The target was a DoxX family protein from Actinomycetes, possibly a single domain of it. Its binding site was a largely hydrophobic surface of helices and an adjoining loop, with polar and charged residues along the edges.

Target sequence: MKLRHLPLRLGAGAYILNSGLDKLGADEDTAKGLHGTAAGAYPFLADVDPKTFTKALAVTEVGLGTALLVPVFPRVAVATGFTAFSAALVGMYFRTPALHRGEGDPRPNPNGIGIAKDVVILGAAASYLIDTLTSSAKKAGVKAAKKAKGAVHR

Starting minibinder, 65 residues in two helices: DIKIIILKRIISLTEKEKEEKEEKKKKAEDEGDEDSEEEIEELEEEIIELQAAIAVVEIIFEAYA

Co-folded model of the target and the binder:
């Protein structure tokens, strides 16, 4: 376990957990808005009704936020899920022209600035994932060397 | 309220996990060999993370309570 990840896990975990909790209580207008934005970017979501989509998203965010906060799950799995979630948000931003300054200009307008910040979150998530994978590979190499050393002395 | 139920469950499970790690740390301290020293360091880090998680979730809980 690496304490250097704790600030990211606490901040992102708290943010995502609270975001999911808020969505559990979302009214119909909020659910339609969330679903409409997501379905505009990912057309396969159009087959899911707004209420079901919003509840599924809420559960996903509560689970991910909790998994980031509470170190009871495999680190690689949590880091992978965090990166995938963040990538989906960034993908949604780039696929939503209404959030941009004009045709062919990916820079955010005032309505898009909030979502555009997910690029920073994706960067942090990817960095966390890379560090987790590197640490796992290092641990595996040390364990193999220790086993080989033990076999030589026996 | 379901939000409060969820938050109380998270706090309870996190406290249980912290207690289990503290118990494992105490066992490792009683053994005192080379491998136990590394295990103790990892457990100390996990306990810090669990304590920090409890504090954060309690702040969120107070906002909803």
């Amino acid at each position: 376990m690496k304490l250097r990840h704790l600030p990211l896990r606490l901040g992102a975990g708290a943010y995502i957990l609270n975001s999911g909790l808020d969505k559990l209580g979302a009214d119909e207008d909020t659910a339609k808005g969330l679903h409409g934005t997501a379905a505009g970017a990912y057309p396969f979501l159009a087959d899911v009704d707004p209420k079901t989509f919003t509840k599924a998203l809420a559960v996903t965010e509560v689970g991910l936020g909790t998994a980031l906060l509470v170190p009871v799950f495999p680190r690689v799995a949590v880091a992978t899920g965090f990166t995938a979630f963040s990538a989906a948000l960034v993908g949604m931003y780039f696929r939503t022209p209404a959030l941009h300054r004009g045709e062919g200009d990916p820079r955010p307008n005032p309505n898009g600035i909030g979502i555009a910040k997910d690029v920073v979150i994706l960067g942090a998530a990817a960095s966390y994932l890379i560090d987790t994978l590197t640490s796992s590979a290092k641990k595996a190499g040390v364990k193999a060397a220790k086993k080989a050393k033990g076999a030589v002395h026996r | 309220d379901i939000k409060i139920i969820i938050l109380k469950r998270i706090i309870s499970l996190t406290e249980k996990e912290k207690e289990e790690k503290e118990e494992k740390k105490k066992k490792a301290e009683d053994e005192g060999d080379e491998d136990s020293e590394e295990e103790i360091e990892e457990l100390e880090e996990e306990i810090i993370e669990l304590q920090a998680a409890i504090a954060v979730v309690e702040i969120i809980f107070e906002a909803y309570a």

All structures and outcomes here were computed, and none was tested experimentally. Each step edited the binder's parent sequence, the best design up to that point, and edits were carried forward only if predicted binding improved.

## Step 1

E42K/A52K put two lysines into helix 2. Binder E42 had no lasting contact, while A52 lay against target L6 and L10. Predicted affinity decreased. K42 stayed unengaged and K52 met the same leucines, so placing a charge on that greasy surface was the likely cost.

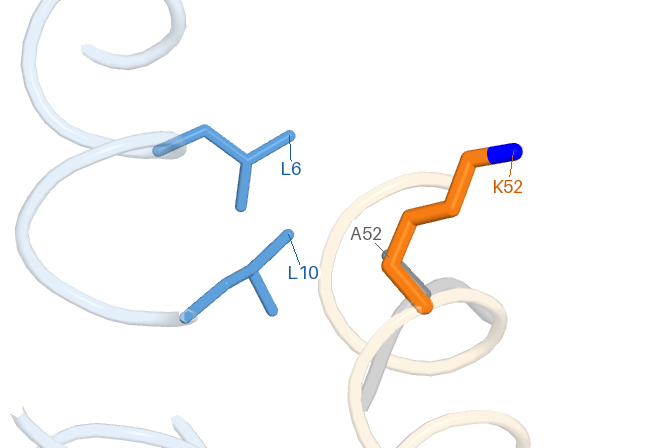
Binder edit A52K beside target L6 and L10, with the old side chain gray, the new one orange and target residues blue. These views use one predicted model apiece and draw its polar contacts as dashes; only those that persist from model to model count as bonds in the text.

## Step 2

In E46D/E49Q, binder E46 had been free, while E49 touched target L3 and L6 and formed salt bridges with R9 and R75. The pair was predicted to improve binding and entered the parent sequence. D46 grazed target P71, and Q49 lay against L6 and P71, hydrogen bonding to the backbone of L68 and L69. Unlike glutamate, a neutral amide can donate to backbone carbonyls, which may have outweighed the lost salt bridges, though neither edit was tried alone.

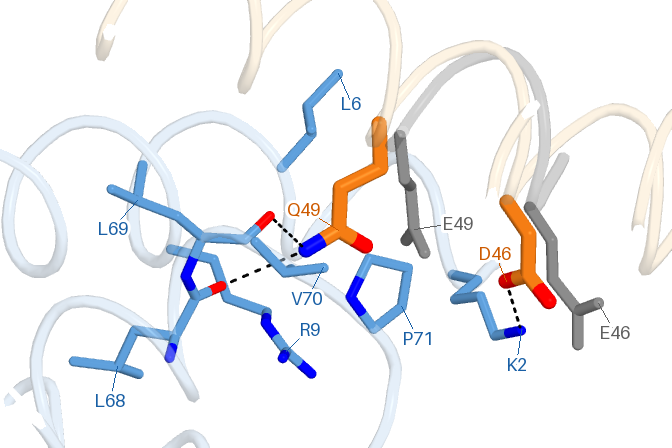
Binder edits E49Q and E46D with target K2, L6, R9 and L68 through P71.

## Step 3

E29I/I60M changed binder E29, which was away from the interface, and I60, which rested on target A14. Predicted affinity was essentially unchanged. I29 touched nothing on the target. M60 additionally reached target L17, but binder V56 lost A14, perhaps an even trade.

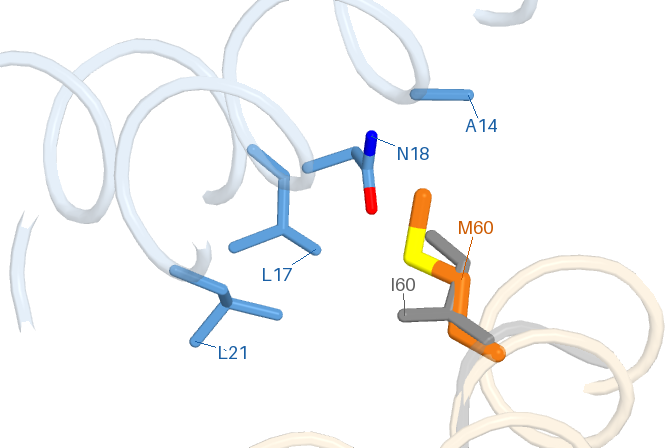
Binder edit I60M with target A14, L17, N18 and L21.

## Step 4

Before E45Q/I48L, binder E45 touched target K2 and L3, and I48 touched L3. The predicted effect was neutral. Q45 shifted to target M1 and L48 to L6, suggesting that this end of the site accepted alternative arrangements.

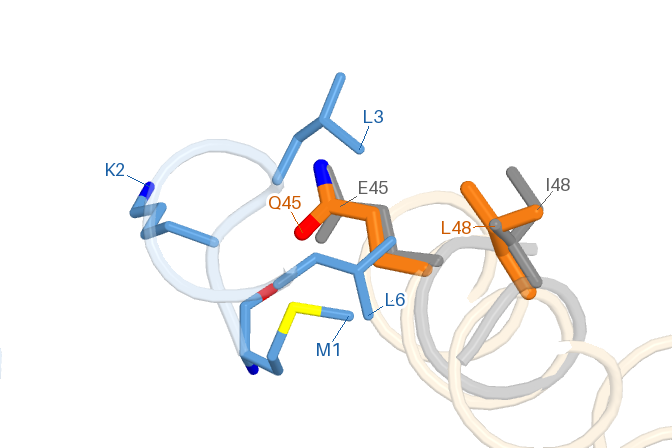
Binder edits E45Q and I48L with target M1, K2, L3 and L6.

## Step 5

I6V/E42A shortened binder I6, which leaned on target L21, and the unengaged E42. Predicted binding held level. V6 kept L21 and A42 only brushed target K2, so the removed atoms probably contributed little.

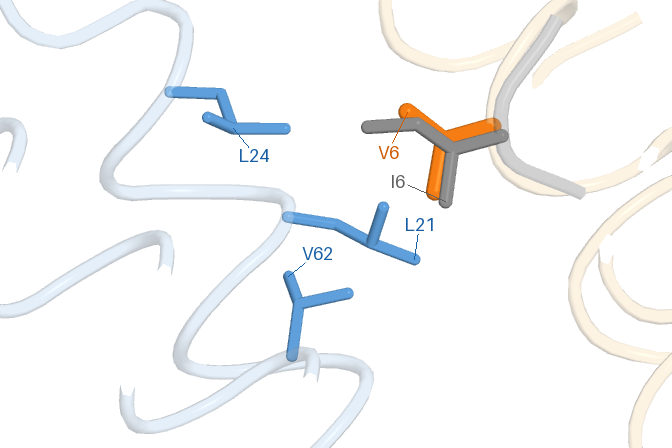
Binder edit I6V with target L21, L24 and V62.

## Step 6

K3E/L13W altered helix 1, where binder K3 touched target L21 and L13 had no consistent partner. Predicted affinity increased, and both edits were kept. E3 still touched L21, while W13 spread across target T66, V70, V72 and F73. The broad indole ring covered a mostly hydrophobic patch that leucine had not reached, the likeliest source of the gain. Binder Y64 meanwhile lost its hydrogen bond to target N18.

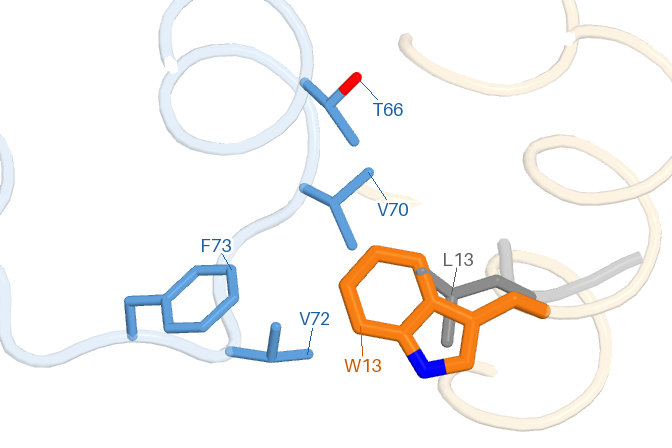
Binder edit L13W with target T66, V70, V72 and F73.

## Step 7

With E45D/Y64R, the residues replaced were binder E45, against target K2 and L3, and Y64, which touched L21 and hydrogen bonded to D22. The predicted effect was positive, making this the parent sequence. D45 only skimmed its neighbors. R64 kept target L21, hydrogen bonded to N18 and formed a salt bridge with D22. Arginine plausibly suited this edge, its aliphatic stem matching the leucine and its charged tip the polar pair.

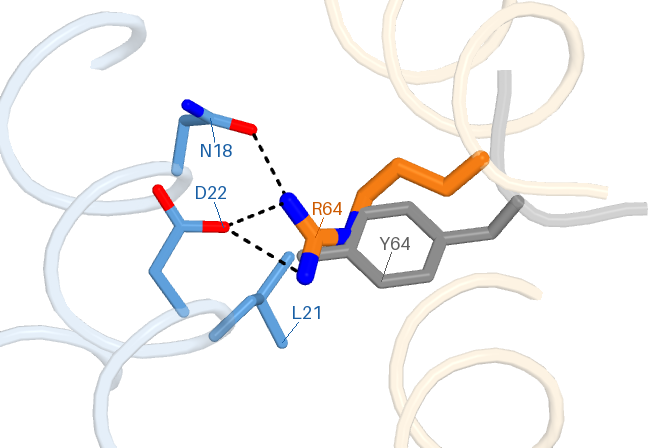
Binder edit Y64R with target N18, L21 and D22.

## Step 8

E42D/V56I changed binder E42, by now in a salt bridge with target K139, and V56, which sat on A14 and L69. Predicted affinity stayed about the same. D42 gave up the bridge. I56 added target L10 while binder I60 lost A14, so the extra bulk may only have redistributed the packing.

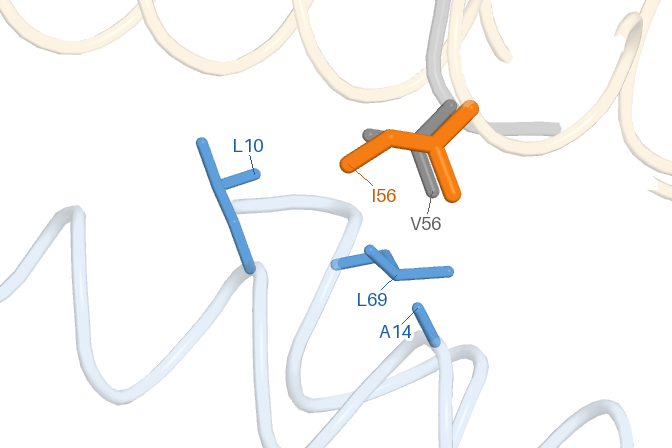
Binder edit V56I with target L10, A14 and L69.

## Step 9

E42D/V57F again shortened the partner of target K139, and enlarged binder V57, which lightly touched target L17 and L69. There was no clear predicted effect. D42 made a backbone hydrogen bond with target K2, and F57 settled against L17, L69 and V70. However, binder E3, I10 and W13 lost target L21, L17 and T66 respectively, as if the ring had gained its place at the expense of helix 1.

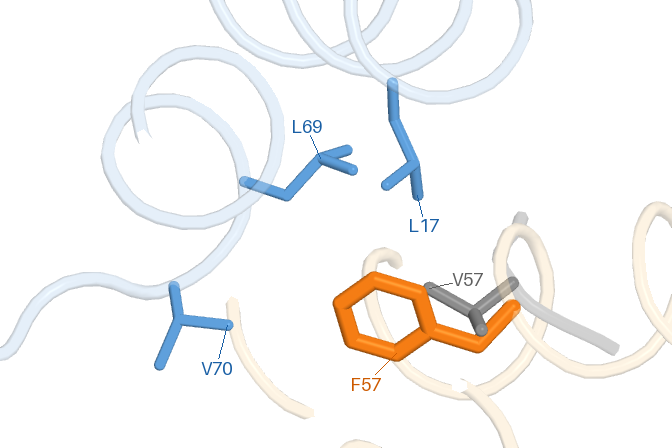
Binder edit V57F with target L17, L69 and V70.

## Step 10

In I6T/Q49H, binder I6 had only grazed target L21, L24 and V62. Q49 had touched L6, R9 and P71 and bonded to the L68 and L69 backbone. The edits were predicted to impair binding. T6 contacted target L21, while H49 touched M1, L6 and P71 and bonded to the K2 backbone instead. The stiffer ring probably could not reproduce glutamine's hydrogen bonds.

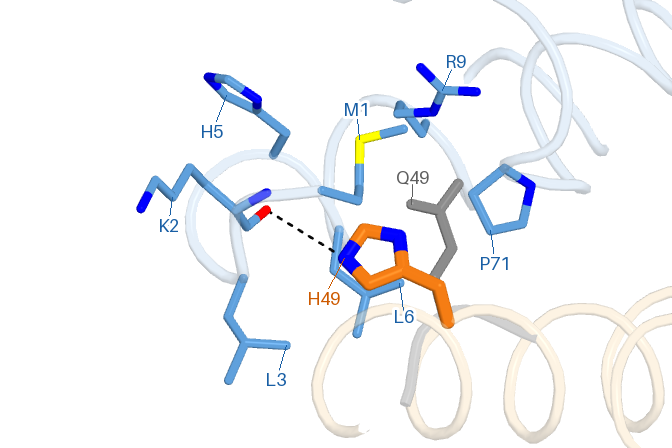
Binder edit Q49H with target M1, K2, L3, H5, L6, R9 and P71.

## Step 11

I6T/S12A paired the same edit of binder I6, loosely beside target L21, L24 and V62, with one at the noncontacting S12. Predicted affinity hardly moved. T6 again met L21, and A12 stayed off the target. Threonine thus seemed tolerated, pointing to Q49H as the cause of the previous decrease.

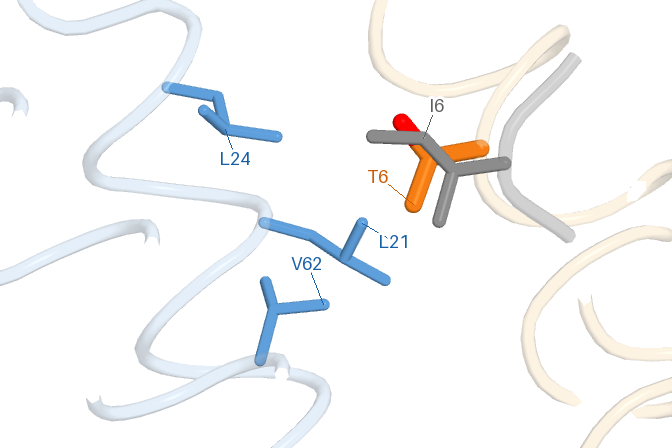
Binder edit I6T with target L21, L24 and V62.

## Step 12

E42D/I60M revisited binder E42, bridged to target K139, and I60, on A14. The pair was predicted to leave binding much as it was. D42 made only glancing contacts. M60 extended to target L17 and N18, but binder V56 lost L69. As in step 3, longer reach seemed to be offset nearby.

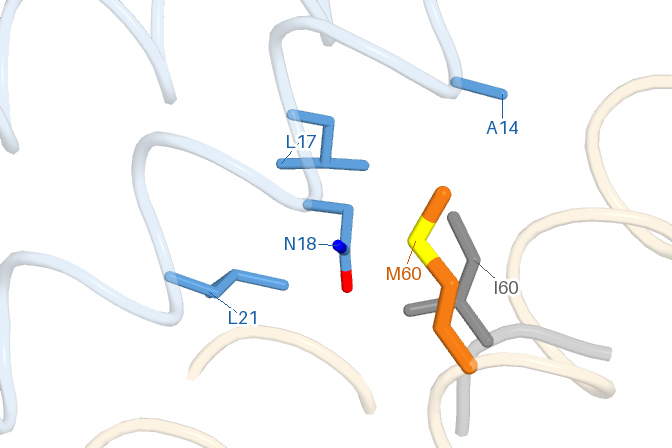
Binder edit I60M with target A14, L17, N18 and L21.

## Step 13

E17M/A52M introduced methionines at binder E17, against target V72, and A52, against L10. The predicted effect was negligible. M17 kept V72, and M52 touched target L6 and L10, while binder I48 lost L3. Since a long neutral side chain fitted at position 52, the decrease in step 1 more likely reflected charge than size.

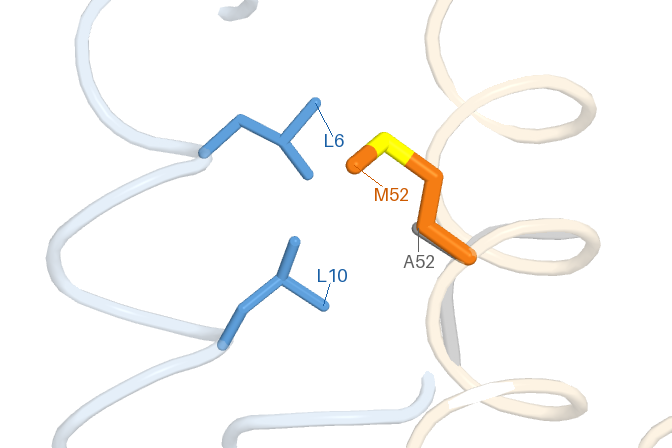
Binder edit A52M with target L6 and L10.

## Step 14

W13Y/E42Y replaced binder W13, spanning target T66, V70, V72 and F73, and E42, the partner of K139. Predicted affinity decreased. Y13 held only target V70 and V72, and Y42 moved against K2. Losing the salt bridge had been tolerated with E42D, so the smaller ring's reduced coverage at position 13 was the likelier cause.

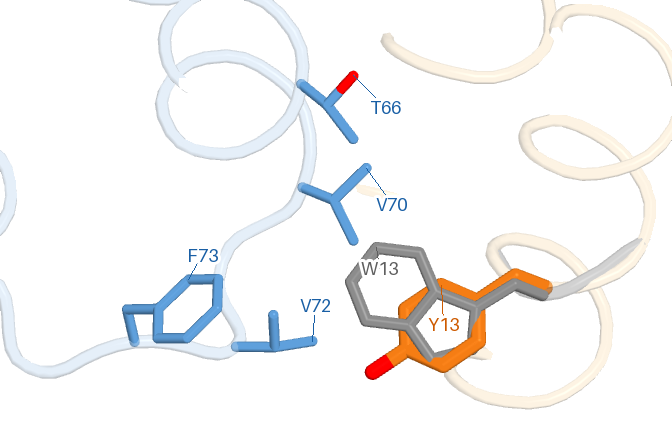
Binder edit W13Y with target T66, V70, V72 and F73.

## Step 15

E3L/D45Q removed two binder acids: E3, which touched target L21, and D45, which skimmed K2 and L3. The predicted effect was negative. The new leucine contacted target L24 instead, Q45 met K2, and binder I10 lost both L17 and T66. Glutamine at position 45 had been tolerated in step 4, so a shift of helix 1 caused by E3L was a plausible explanation.

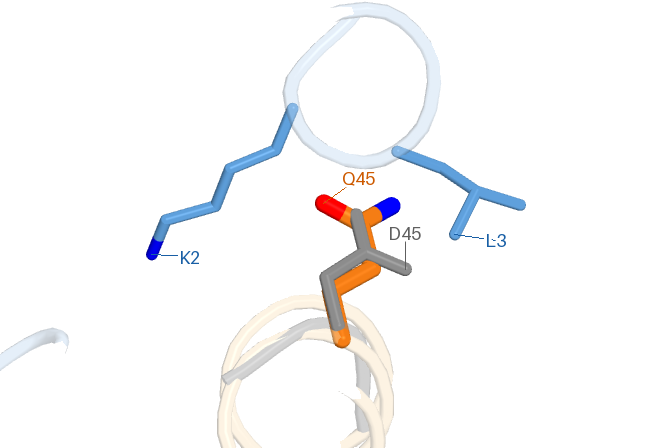
Binder edit D45Q with target K2 and L3.

## Step 16

E34Q/A53P changed binder E34, in faint contact with target K146, and A53, which sat against L69 within helix 2. Predicted affinity decreased sharply. Q34 was unengaged, and P53 touched target L10 and L69. Farther away, binder W13 lost target V70 and F73, and E38 lost its salt bridge to K139. Proline lacks the backbone hydrogen that a helix needs, and probably distorted the binding face.

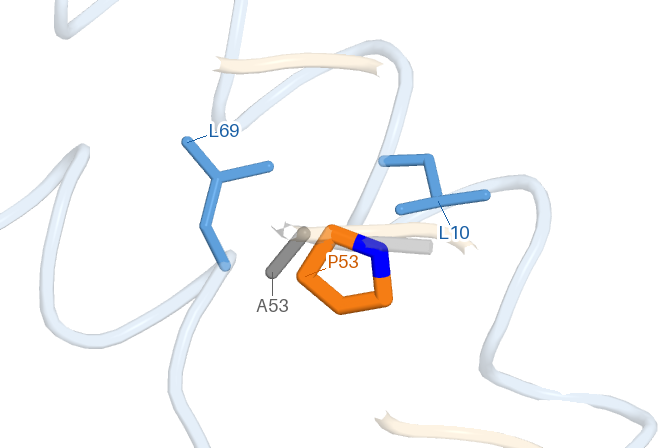
Binder edit A53P with target L10 and L69.

## Step 17

Before E17R/R64I, binder E17 touched target V72, and R64 engaged N18, L21 and D22. These edits were predicted to impair binding. R17 retained V72, but I64 had no stable partner, and binder I10 and W13 both lost target T66. Isoleucine could supply neither the salt bridge nor the hydrogen bond, a likely cost, although the charge reversal at position 17 may have contributed.

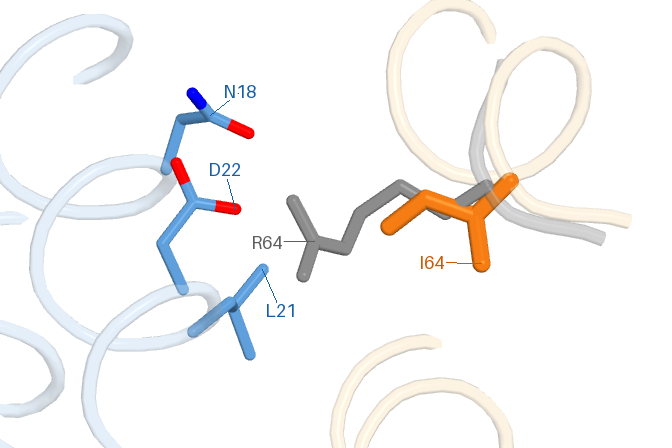
Binder edit R64I with target N18, L21 and D22.

## Step 18

E17V/D45E changed binder E17, on target V72, and restored glutamate in place of D45, loosely beside K2 and L3. Predicted affinity remained similar. V17 kept V72 and E45 touched K2. That this reversal was tolerated suggested Y64R had supplied most of the gain in step 7.

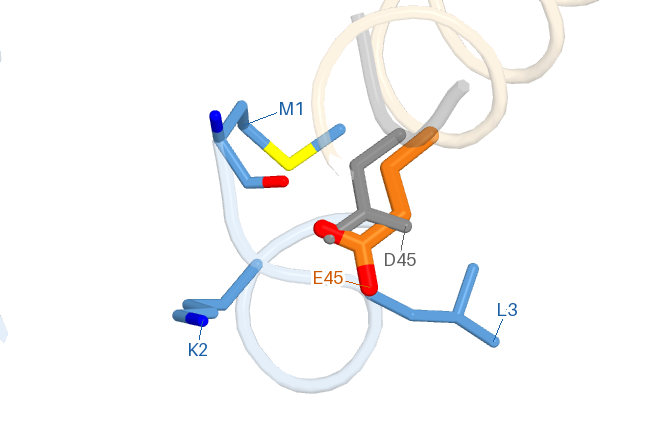
Binder edit D45E with target M1, K2 and L3.

## What the target wants

The best design came from step 7 and carried K3E/L13W/E45D/E46D/E49Q/Y64R. Its predicted affinity was far higher than that of the start, and its interface was modelled with confidence.

Final sequence: DIEIIILKRIISWTEKEKEEKEEKKKKAEDEGDEDSEEEIEELEDDIIQLQAAIAVVEIIFEARA

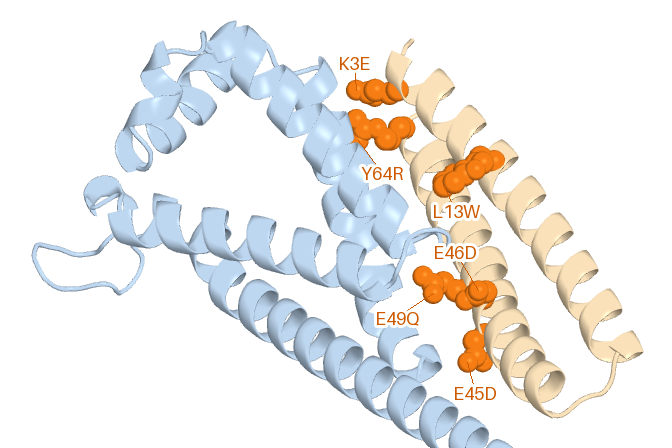
The whole final complex, with the target pale blue, the binder pale orange and side chains differing from the start as orange spheres.

The predictions favored three binder features, each inferred from paired edits. These were a large aromatic at position 13, with tryptophan covering target T66, V70, V72 and F73; glutamine at 49, bonding to the L68 and L69 backbone; and arginine at 64, meeting N18, L21 and D22.

Around them, binder L7, I10, I48, L50, A52, A53, V56 and I60 formed a nonpolar face, where enlarging side chains brought no predicted gain. Binder E38, E42 and D46 paired with target K139 and K2, although the E42 bridge appeared dispensable. Positions 6, 17 and 45 accepted several side chains.

The predictions argued most strongly against proline within helix 2. With less certainty, they also disfavored lysine at binder position 52, leucine at 3, a smaller ring at 13, histidine at 49 and a nonpolar residue at 64.